The binder covered a largely helical surface of a PilZ domain-containing protein from Pseudomonadales. Leucine, methionine, isoleucine and phenylalanine side chains lined this patch, with a short loop on one side, the C-terminal tail on the other and charged residues around the rim. All structures and binding outcomes here were computer predictions rather than measurements.

Target sequence: MRQFLRHPTEMPVELVPRKGAHVPLQRLHDISLGGVACNSTRAFRCGTYIELCIPLLGELARFSGTVAWCRKQVQDFLVGIAFVDEENMFRARMVEQICLIEQYRKQREEAVGHALAPEAVAQEWIAAHAADFAPV

Starting binder: NAFEKFKKEVKNLSKDFIKKLKEAGKEKLAKRFQKLFDEAIEEEKKEAEKKDEEELAEKLGYELTYIKLFIKGYEAKLKKEEKKQ

Predicted starting complex, target first:
Amino acid sequence: MRQFLRHPTEMPVELVPRKGAHVPLQRLHDISLGGVACNSTRAFRCGTYIELCIPLLGELARFSGTVAWCRKQVQDFLVGIAFVDEENMFRARMVEQICLIEQYRKQREEAVGHALAPEAVAQEWIAAHAADFAPV
Amino acid sequence: NAFEKFKKEVKNLSKDFIKKLKEAGKEKLAKRFQKLFDEAIEEEKKEAEKKDEEELAEKLGYELTYIKLFIKGYEAKLKKEEKKQ
């Protein structure tokens, strides 16, 4: 059974539909193996093709998918985007790891009482979890 | 500088990864990923002209971490496929 792991992150994202106005920088709400949820100032119809970009992570953090659901919120919308191909699922998995690394860094900084170098924490995380990327 | 460090690290990582993909018979995927890595370097070259060095170094650190995770994830998948053969 596949589980969706939800990571409360406020990573900036851009939504780029094939037609109509682009949605400028919004916030990533959740990311999982099957898709991503983010806030949006506008609604999208289910089935709309859309590209999601994460500018902080560069050109490899581009996701093509379709709108799976759209929920009205108090002042905006929450949009769920589904990825159906394996490549986008891998990319989403790695963005999920970035969110976990950021959570780990914040926990470590609170424990030690000072800022830590993000690159060093990331290297520590990758070394400790490399076996988790391989099947058992 | 930060961009040149990023470029060097991405080239080293991608070279080894692309070689592994070709050895696994994934020639089409290797070409596509090579193009993506080249585009990432070119885009950051343009951005490096617009940003101060500390801001650029922080951004490129996040991007480099993502690239390392992407490669490690695919390498783990390739390794699993080889063991099933």

The binder laid its third helix along the patch, with its second helix alongside. Each mutant was made from, and compared with, the working design, meaning the best one up to that point.

## Mutant 1: Leu36 and Lys59

If p.Leu36Phe/p.Lys59Tyr were made, predicted binding would be severely compromised. Binder Leu36, in helix 2, had rested on target Leu60, and Lys59, in helix 3, on target Leu56. The mutant could not be placed reliably; either new ring may have crowded these contacts.

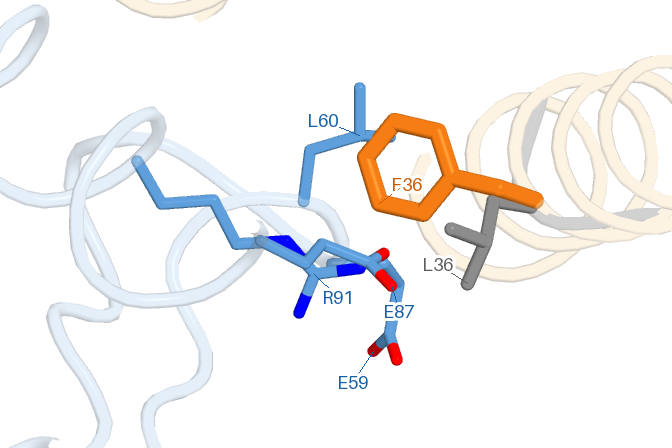
The p.Leu36Phe edit, overlaid on the earlier pose near target Leu60, with the old side chain gray, the new one orange and target residues blue. Dashes in these pictures mark polar contacts in a single prediction; the text counts only contacts that most of the models share.

## Mutant 2: Glu43 and Lys77

Bearing p.Glu43Leu/p.Lys77Ala, the binder was predicted to bind far less strongly. The edits removed a like-charge pairing between binder Glu43 and target Glu59, but also the salt bridge from binder Lys77 to target Glu86. No dependable pose emerged, and neither edit could be singled out.

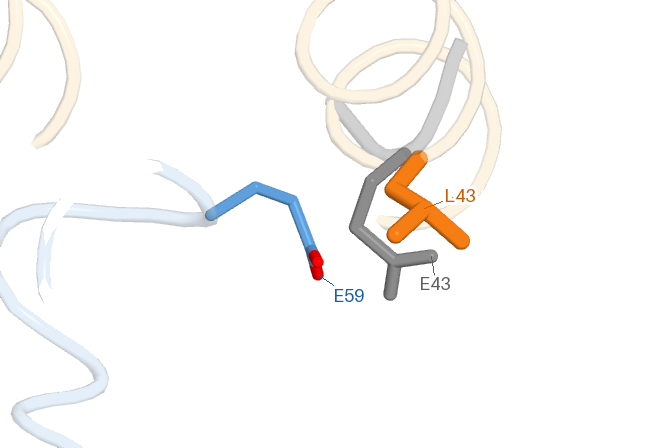
The p.Glu43Leu edit, overlaid on the earlier pose beside target Glu59.

## Mutant 3: Thr65 and Leu69

With p.Thr65Lys/p.Leu69Glu, binding was likely to be much poorer. Binder Thr65 had met target Ile98 and Ala122, while Leu69 sat among target Met94, Gln97, Ile98, Ile126 and Phe133. The model found no settled complex, plausibly because charges are costly to bury in such greasy surroundings.

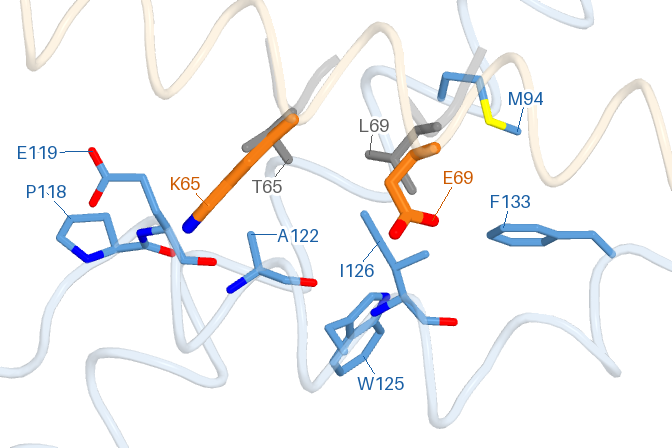
The p.Thr65Lys/p.Leu69Glu edits, overlaid on the earlier pose near target Met94, Ala122, Ile126 and Phe133.

## Mutant 4: Arg32 and Glu44

With p.Arg32Pro/p.Glu44Leu, the modelled grip was far worse. Binder Arg32 had formed a salt bridge with target Glu87, and Glu44 had grazed target Gly58; neither replacement kept a lasting contact. Proline may also have distorted helix 2, though the pairing left its share uncertain.

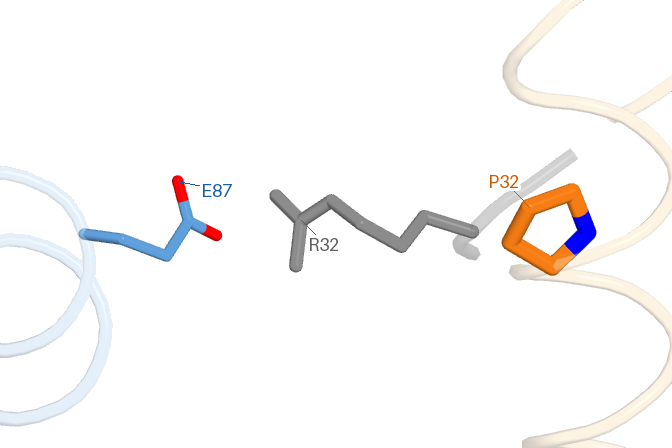
The p.Arg32Pro edit, shown with target Glu87.

## Mutant 5: Tyr66

It seemed that p.Tyr66Phe left predicted affinity higher. Binder Tyr66 had sat among target Leu57, Leu60, Ala61, Met94, Val95 and Ile98, hydrogen bonding to the backbone of Leu60 and Arg91. Phenylalanine gave up those bonds but kept the packing and also lay against Arg91. Presumably the hydroxyl had not repaid the cost of its burial. This became the working design.

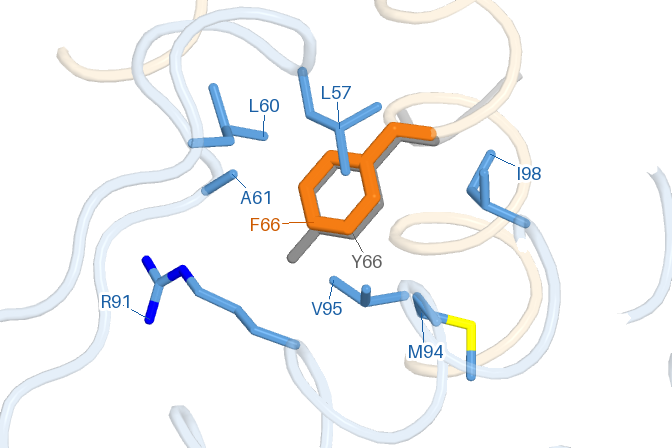
The p.Tyr66Phe edit among target Leu57, Leu60, Met94, Val95 and Ile98.

## Mutant 6: Glu44

The p.Glu44Leu form was predicted to grip much less tightly. Leucine lost the glancing contact with target Gly58, and elsewhere binder Phe37 left target Leu60 as Ala40 and Ile67 moved against it. The contacts did not readily explain so large a loss, but this edit needed no accompanying proline to do harm.

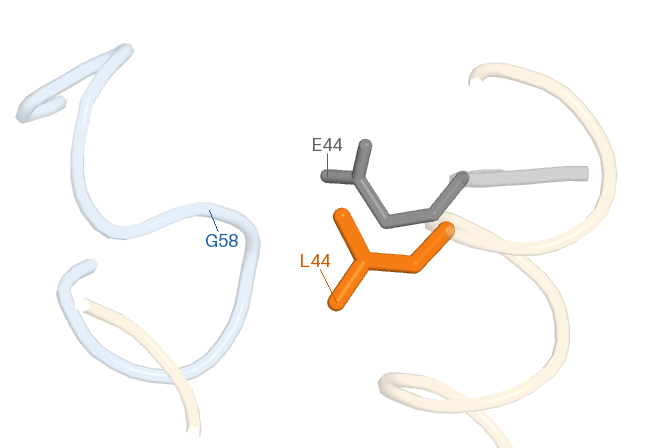
The p.Glu44Leu edit, shown with target Gly58.

## Mutant 7: Phe66

If p.Phe66Trp were made, binding would probably be badly compromised. Tryptophan kept much of the pocket but lost target Leu60 and Arg91, and binder Leu69 came away from target Met94. The larger ring apparently could not fit without disturbing its neighbours.

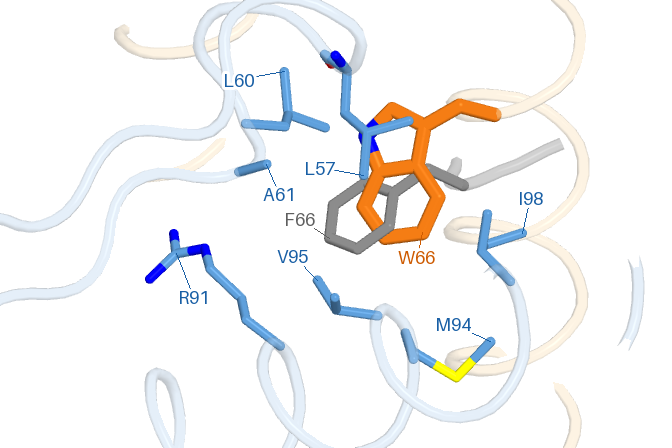
The p.Phe66Trp edit among target Leu57, Leu60, Arg91, Met94 and Ile98.

## Mutant 8: Glu9 and Ala76

Bearing p.Glu9Pro/p.Ala76Arg, the binder was expected to bind less strongly. Binder position 76 traded target Ala134 for Phe133 and a hydrogen bond to the Ala131 backbone, while binder Lys80 lost its bond to the target Pro135 backbone. Position 9 had no regular target partner, but proline there could have unsettled helix 1, so either edit might have been responsible.

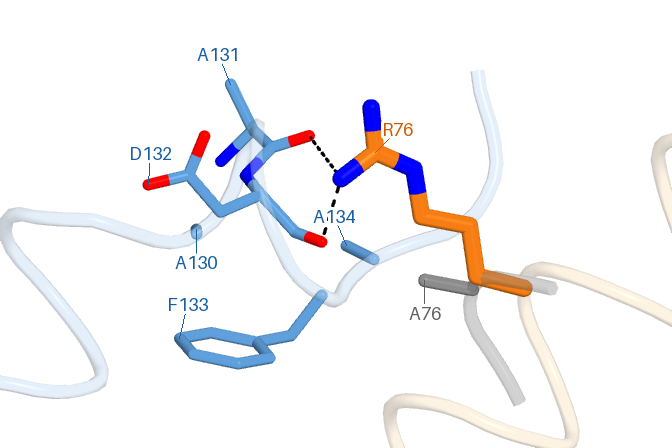
The p.Ala76Arg edit beside target Ala131, Phe133 and Ala134.

## Mutant 9: Leu36 and Glu44

With p.Leu36Tyr/p.Glu44Lys, binding was likely to be far poorer, and no convincing pose remained. An aromatic ring again replaced binder Leu36 beside target Leu60, while the charge near target Gly58 was reversed. Both positions had featured in earlier losses, and their effects could not be separated.

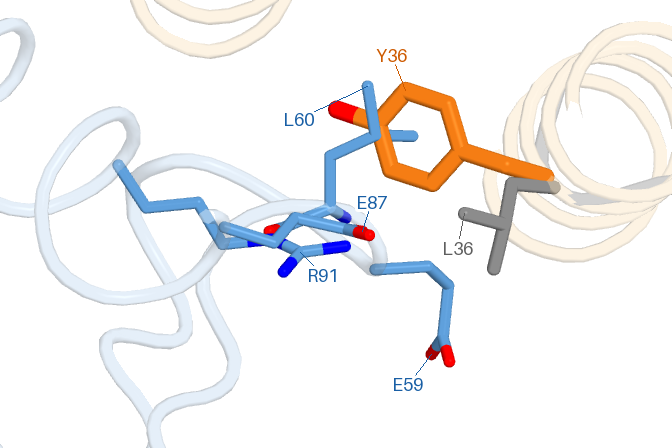
The p.Leu36Tyr edit, overlaid on the earlier pose near target Glu59 and Leu60.

## Mutant 10: Glu44 and Phe66

With p.Glu44Tyr/p.Phe66His, the predicted grip was much worse, and the binder's placement became uncertain. Histidine offered a smaller, polar ring to the hydrophobic pocket around target Leu57 and Met94. That was a plausible cause, although losing binder Glu44 might have sufficed.

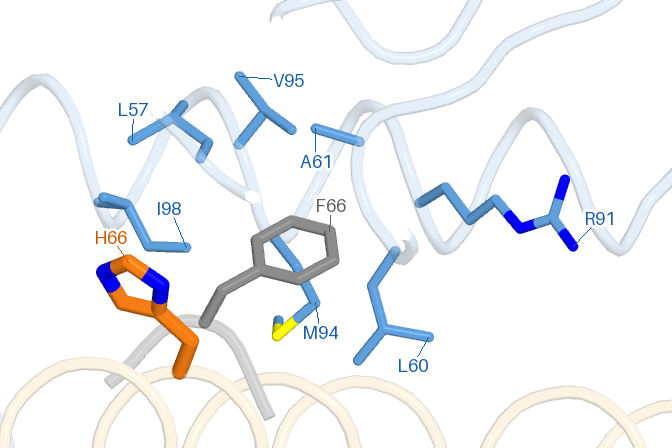
The p.Phe66His edit, shown with target Leu57, Leu60, Met94 and Ile98.

## Mutant 11: Leu69

It appeared that p.Leu69Trp left computed affinity far lower. Binder Leu69 had nestled among target Met94, Gln97, Ile98, Ile101, Ile126 and Phe133, whereas tryptophan yielded no trustworthy complex. Hydrophobicity alone was evidently insufficient, and the indole was probably too bulky.

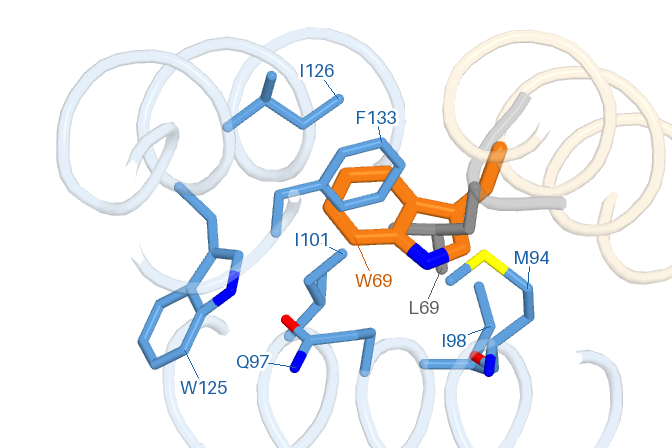
The p.Leu69Trp edit, shown with target Met94, Ile98, Ile101, Ile126 and Phe133.

## Mutant 12: Glu63

The p.Glu63Asp form was predicted to grip far less tightly, with no well-defined pose. Binder Glu63 had lain against target Leu57 and Gly58. Aspartate kept the charge but was a methylene shorter, suggesting that reach, or glutamate's greater helix propensity, mattered here.

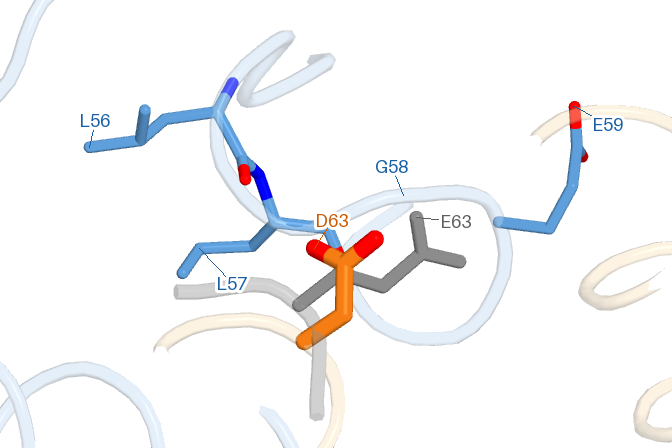
The p.Glu63Asp edit beside target Leu57 and Gly58.

## Mutant 13: Phe33 and Glu63

If p.Phe33Arg/p.Glu63Asp were made, modelled binding would be greatly compromised. Binder Phe33 had touched target Glu87, with which arginine could in principle pair, but no reliable complex formed. Since p.Glu63Asp had done the same alone, this said little about arginine.

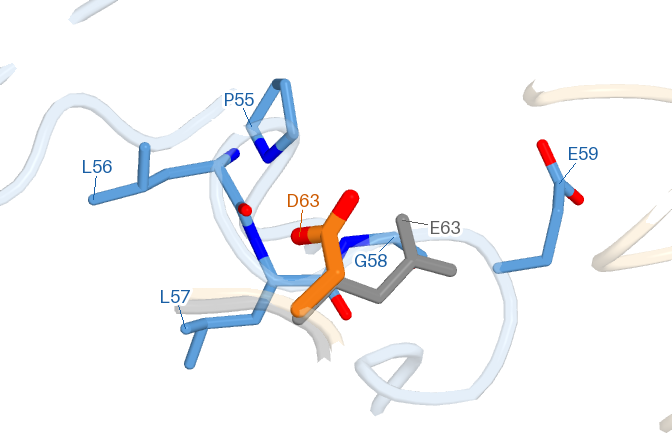
The p.Glu63Asp edit, overlaid on the earlier pose near target Leu57 and Gly58.

## Mutant 14: Phe66

Bearing p.Phe66Gln, the binder was predicted to bind much less strongly and could not be positioned with confidence. Glutamine put a flexible, polar amide where the ring had met target Leu57, Met94 and Ile98. Alongside tyrosine, tryptophan and histidine, this pointed to a pocket preferring a nonpolar side chain of phenylalanine's size.

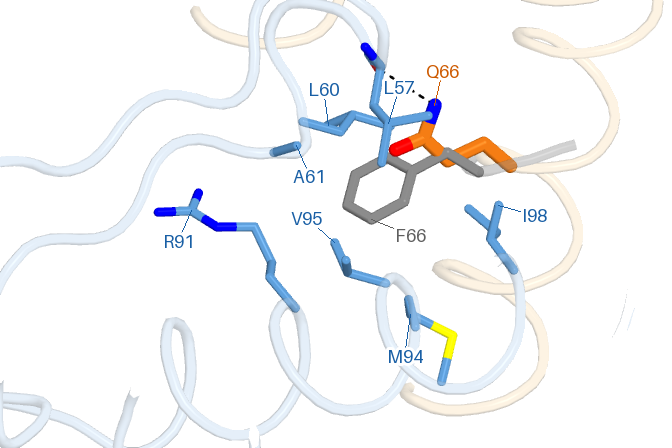
The p.Phe66Gln edit, shown with target Leu57, Leu60, Met94 and Ile98.

## Mutant 15: Lys5

With p.Lys5Glu, binding was likely to be comparable. Binder Lys5, in helix 1, lost its salt bridge to target Glu119, and glutamate found no lasting partner. That peripheral pair seemed to contribute little, and the working design stayed unchanged.

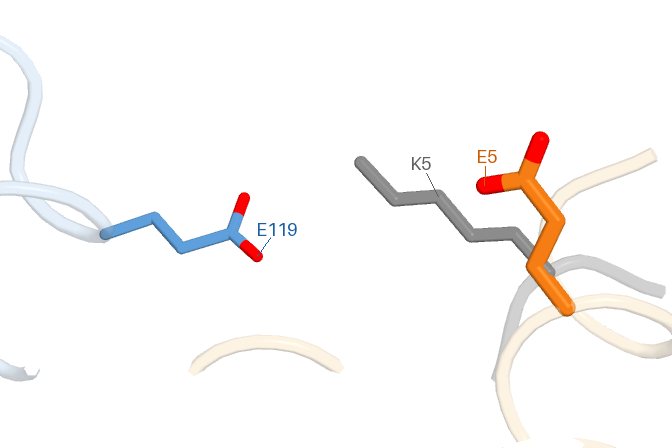
The p.Lys5Glu edit, shown with target Glu119.

## Mutant 16: Ala76 and Lys77

With p.Ala76Glu/p.Lys77Ile, the predicted grip was better. Binder position 76 moved its contact from target Ala134 to Ala130, which binder Lys72 now also reached. Ile77 gave up the salt bridge to target Glu86 and settled against Phe90, Ala134 and Pro135. Covering this nonpolar patch may have outweighed the lost charge pair, though neither edit was tested alone. Both joined Phe66 in the working design.

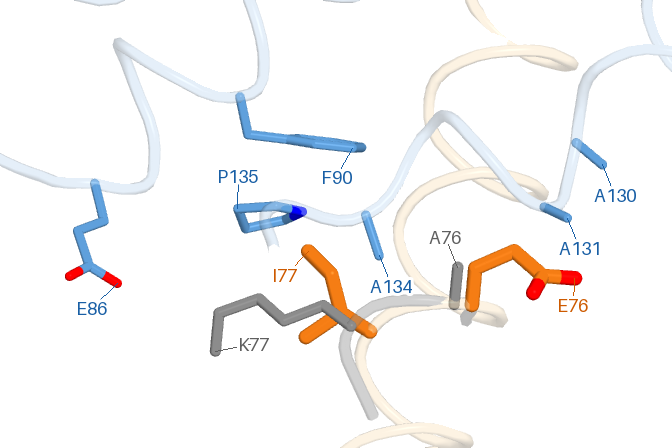
The p.Ala76Glu/p.Lys77Ile edits near target Glu86, Phe90, Ala130, Ala134 and Pro135.

## Mutant 17: Ala40 and Phe70

It seemed that p.Ala40Asn/p.Phe70Ile left predicted affinity much lower. Binder Asn40 gained a hydrogen bond to the target Glu59 backbone, but position 70 exchanged target Leu60, Phe90 and Arg91 for Met94, and the binder shifted on the surface. Losing the ring may have unseated it, or asparagine may have crowded the loop that alanine had only brushed.

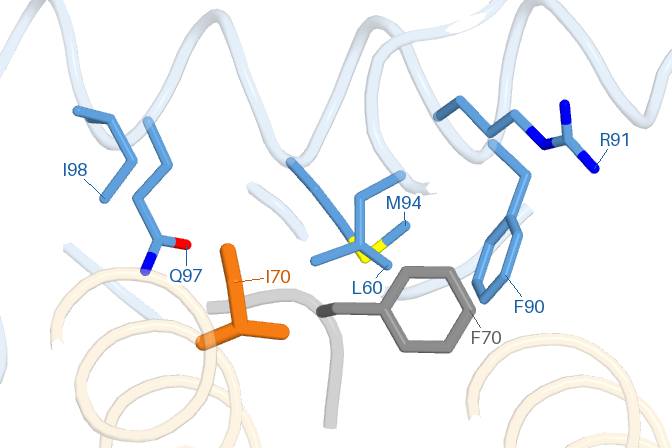
The p.Phe70Ile edit, shown with target Leu60, Phe90, Arg91 and Met94.

## Mutant 18: Lys68

The p.Lys68Met form was expected to grip less tightly. Methionine lay against target Gln123 and Ile126, which binder Lys68 had only skimmed, but binder Phe33 left target Glu87 for Leu60, and Phe37 lost Leu60. Closer packing at one edge may have come at the other's expense.

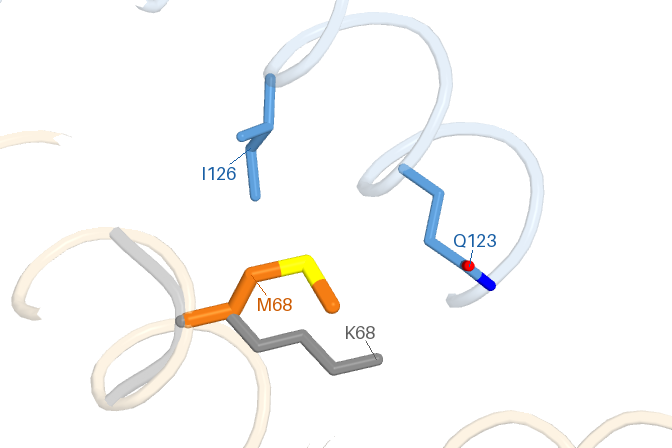
The p.Lys68Met edit beside target Gln123 and Ile126.

## Mutant 19: Phe33 and Lys72

If p.Phe33Tyr/p.Lys72Val were made, binding would probably be about the same. Binder Tyr33 added a hydrogen bond to target Glu87, and Val72 kept lysine's contacts with target Ile126, Ala130 and Phe133. Position 72 therefore seemed to work through its hydrocarbon portion, although opposing effects could have cancelled. Neither edit was kept.

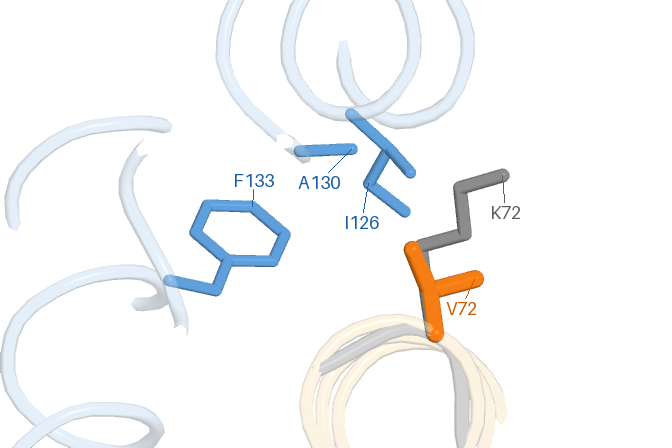
The p.Lys72Val edit beside target Ile126, Ala130 and Phe133.

## What the predictions favored

The best design was mutant 16, carrying p.Tyr66Phe/p.Ala76Glu/p.Lys77Ile and predicted to bind better than the starting binder, with a confidently modelled interface.

Final binder: NAFEKFKKEVKNLSKDFIKKLKEAGKEKLAKRFQKLFDEAIEEEKKEAEKKDEEELAEKLGYELTFIKLFIKGYEEILKKEEKKQ

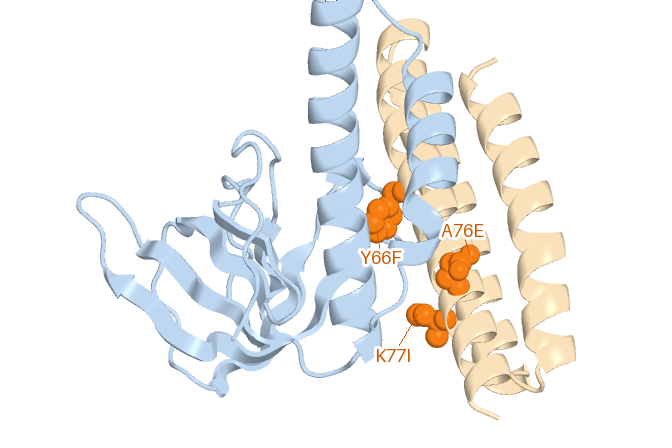
The whole final complex, with the target pale blue, the binder pale orange and side chains differing from the start as orange spheres.

The predictions favored a closely fitting nonpolar face on binder helix 3. Position 66 did best with phenylalanine in the pocket of target Leu57, Leu60, Met94 and Ile98; a hydroxyl, a polar replacement or extra bulk was worth avoiding. Leu69 suited the neighbouring site between target Met94 and Phe133, where tryptophan was disfavored, as was charge introduced at 65 and 69 together. Phe70, over target Leu60 and Phe90, also looked worth keeping, on evidence from a paired edit.

Toward the target's tail, the predictions favored Glu76 together with a hydrophobic Ile77 against target Phe90 and Pro135. Beside the target loop they favored glutamate at binder positions 63 and 44, the latter despite its faint contact, and gave no support to aromatics at 36. Lysine was preferred to methionine at 68, while position 5, and 33 and 72 together, tolerated change. Prolines within helices appeared only in losing pairs, and added hydrogen bonds or rim contacts brought no predicted gain when packing elsewhere was disturbed.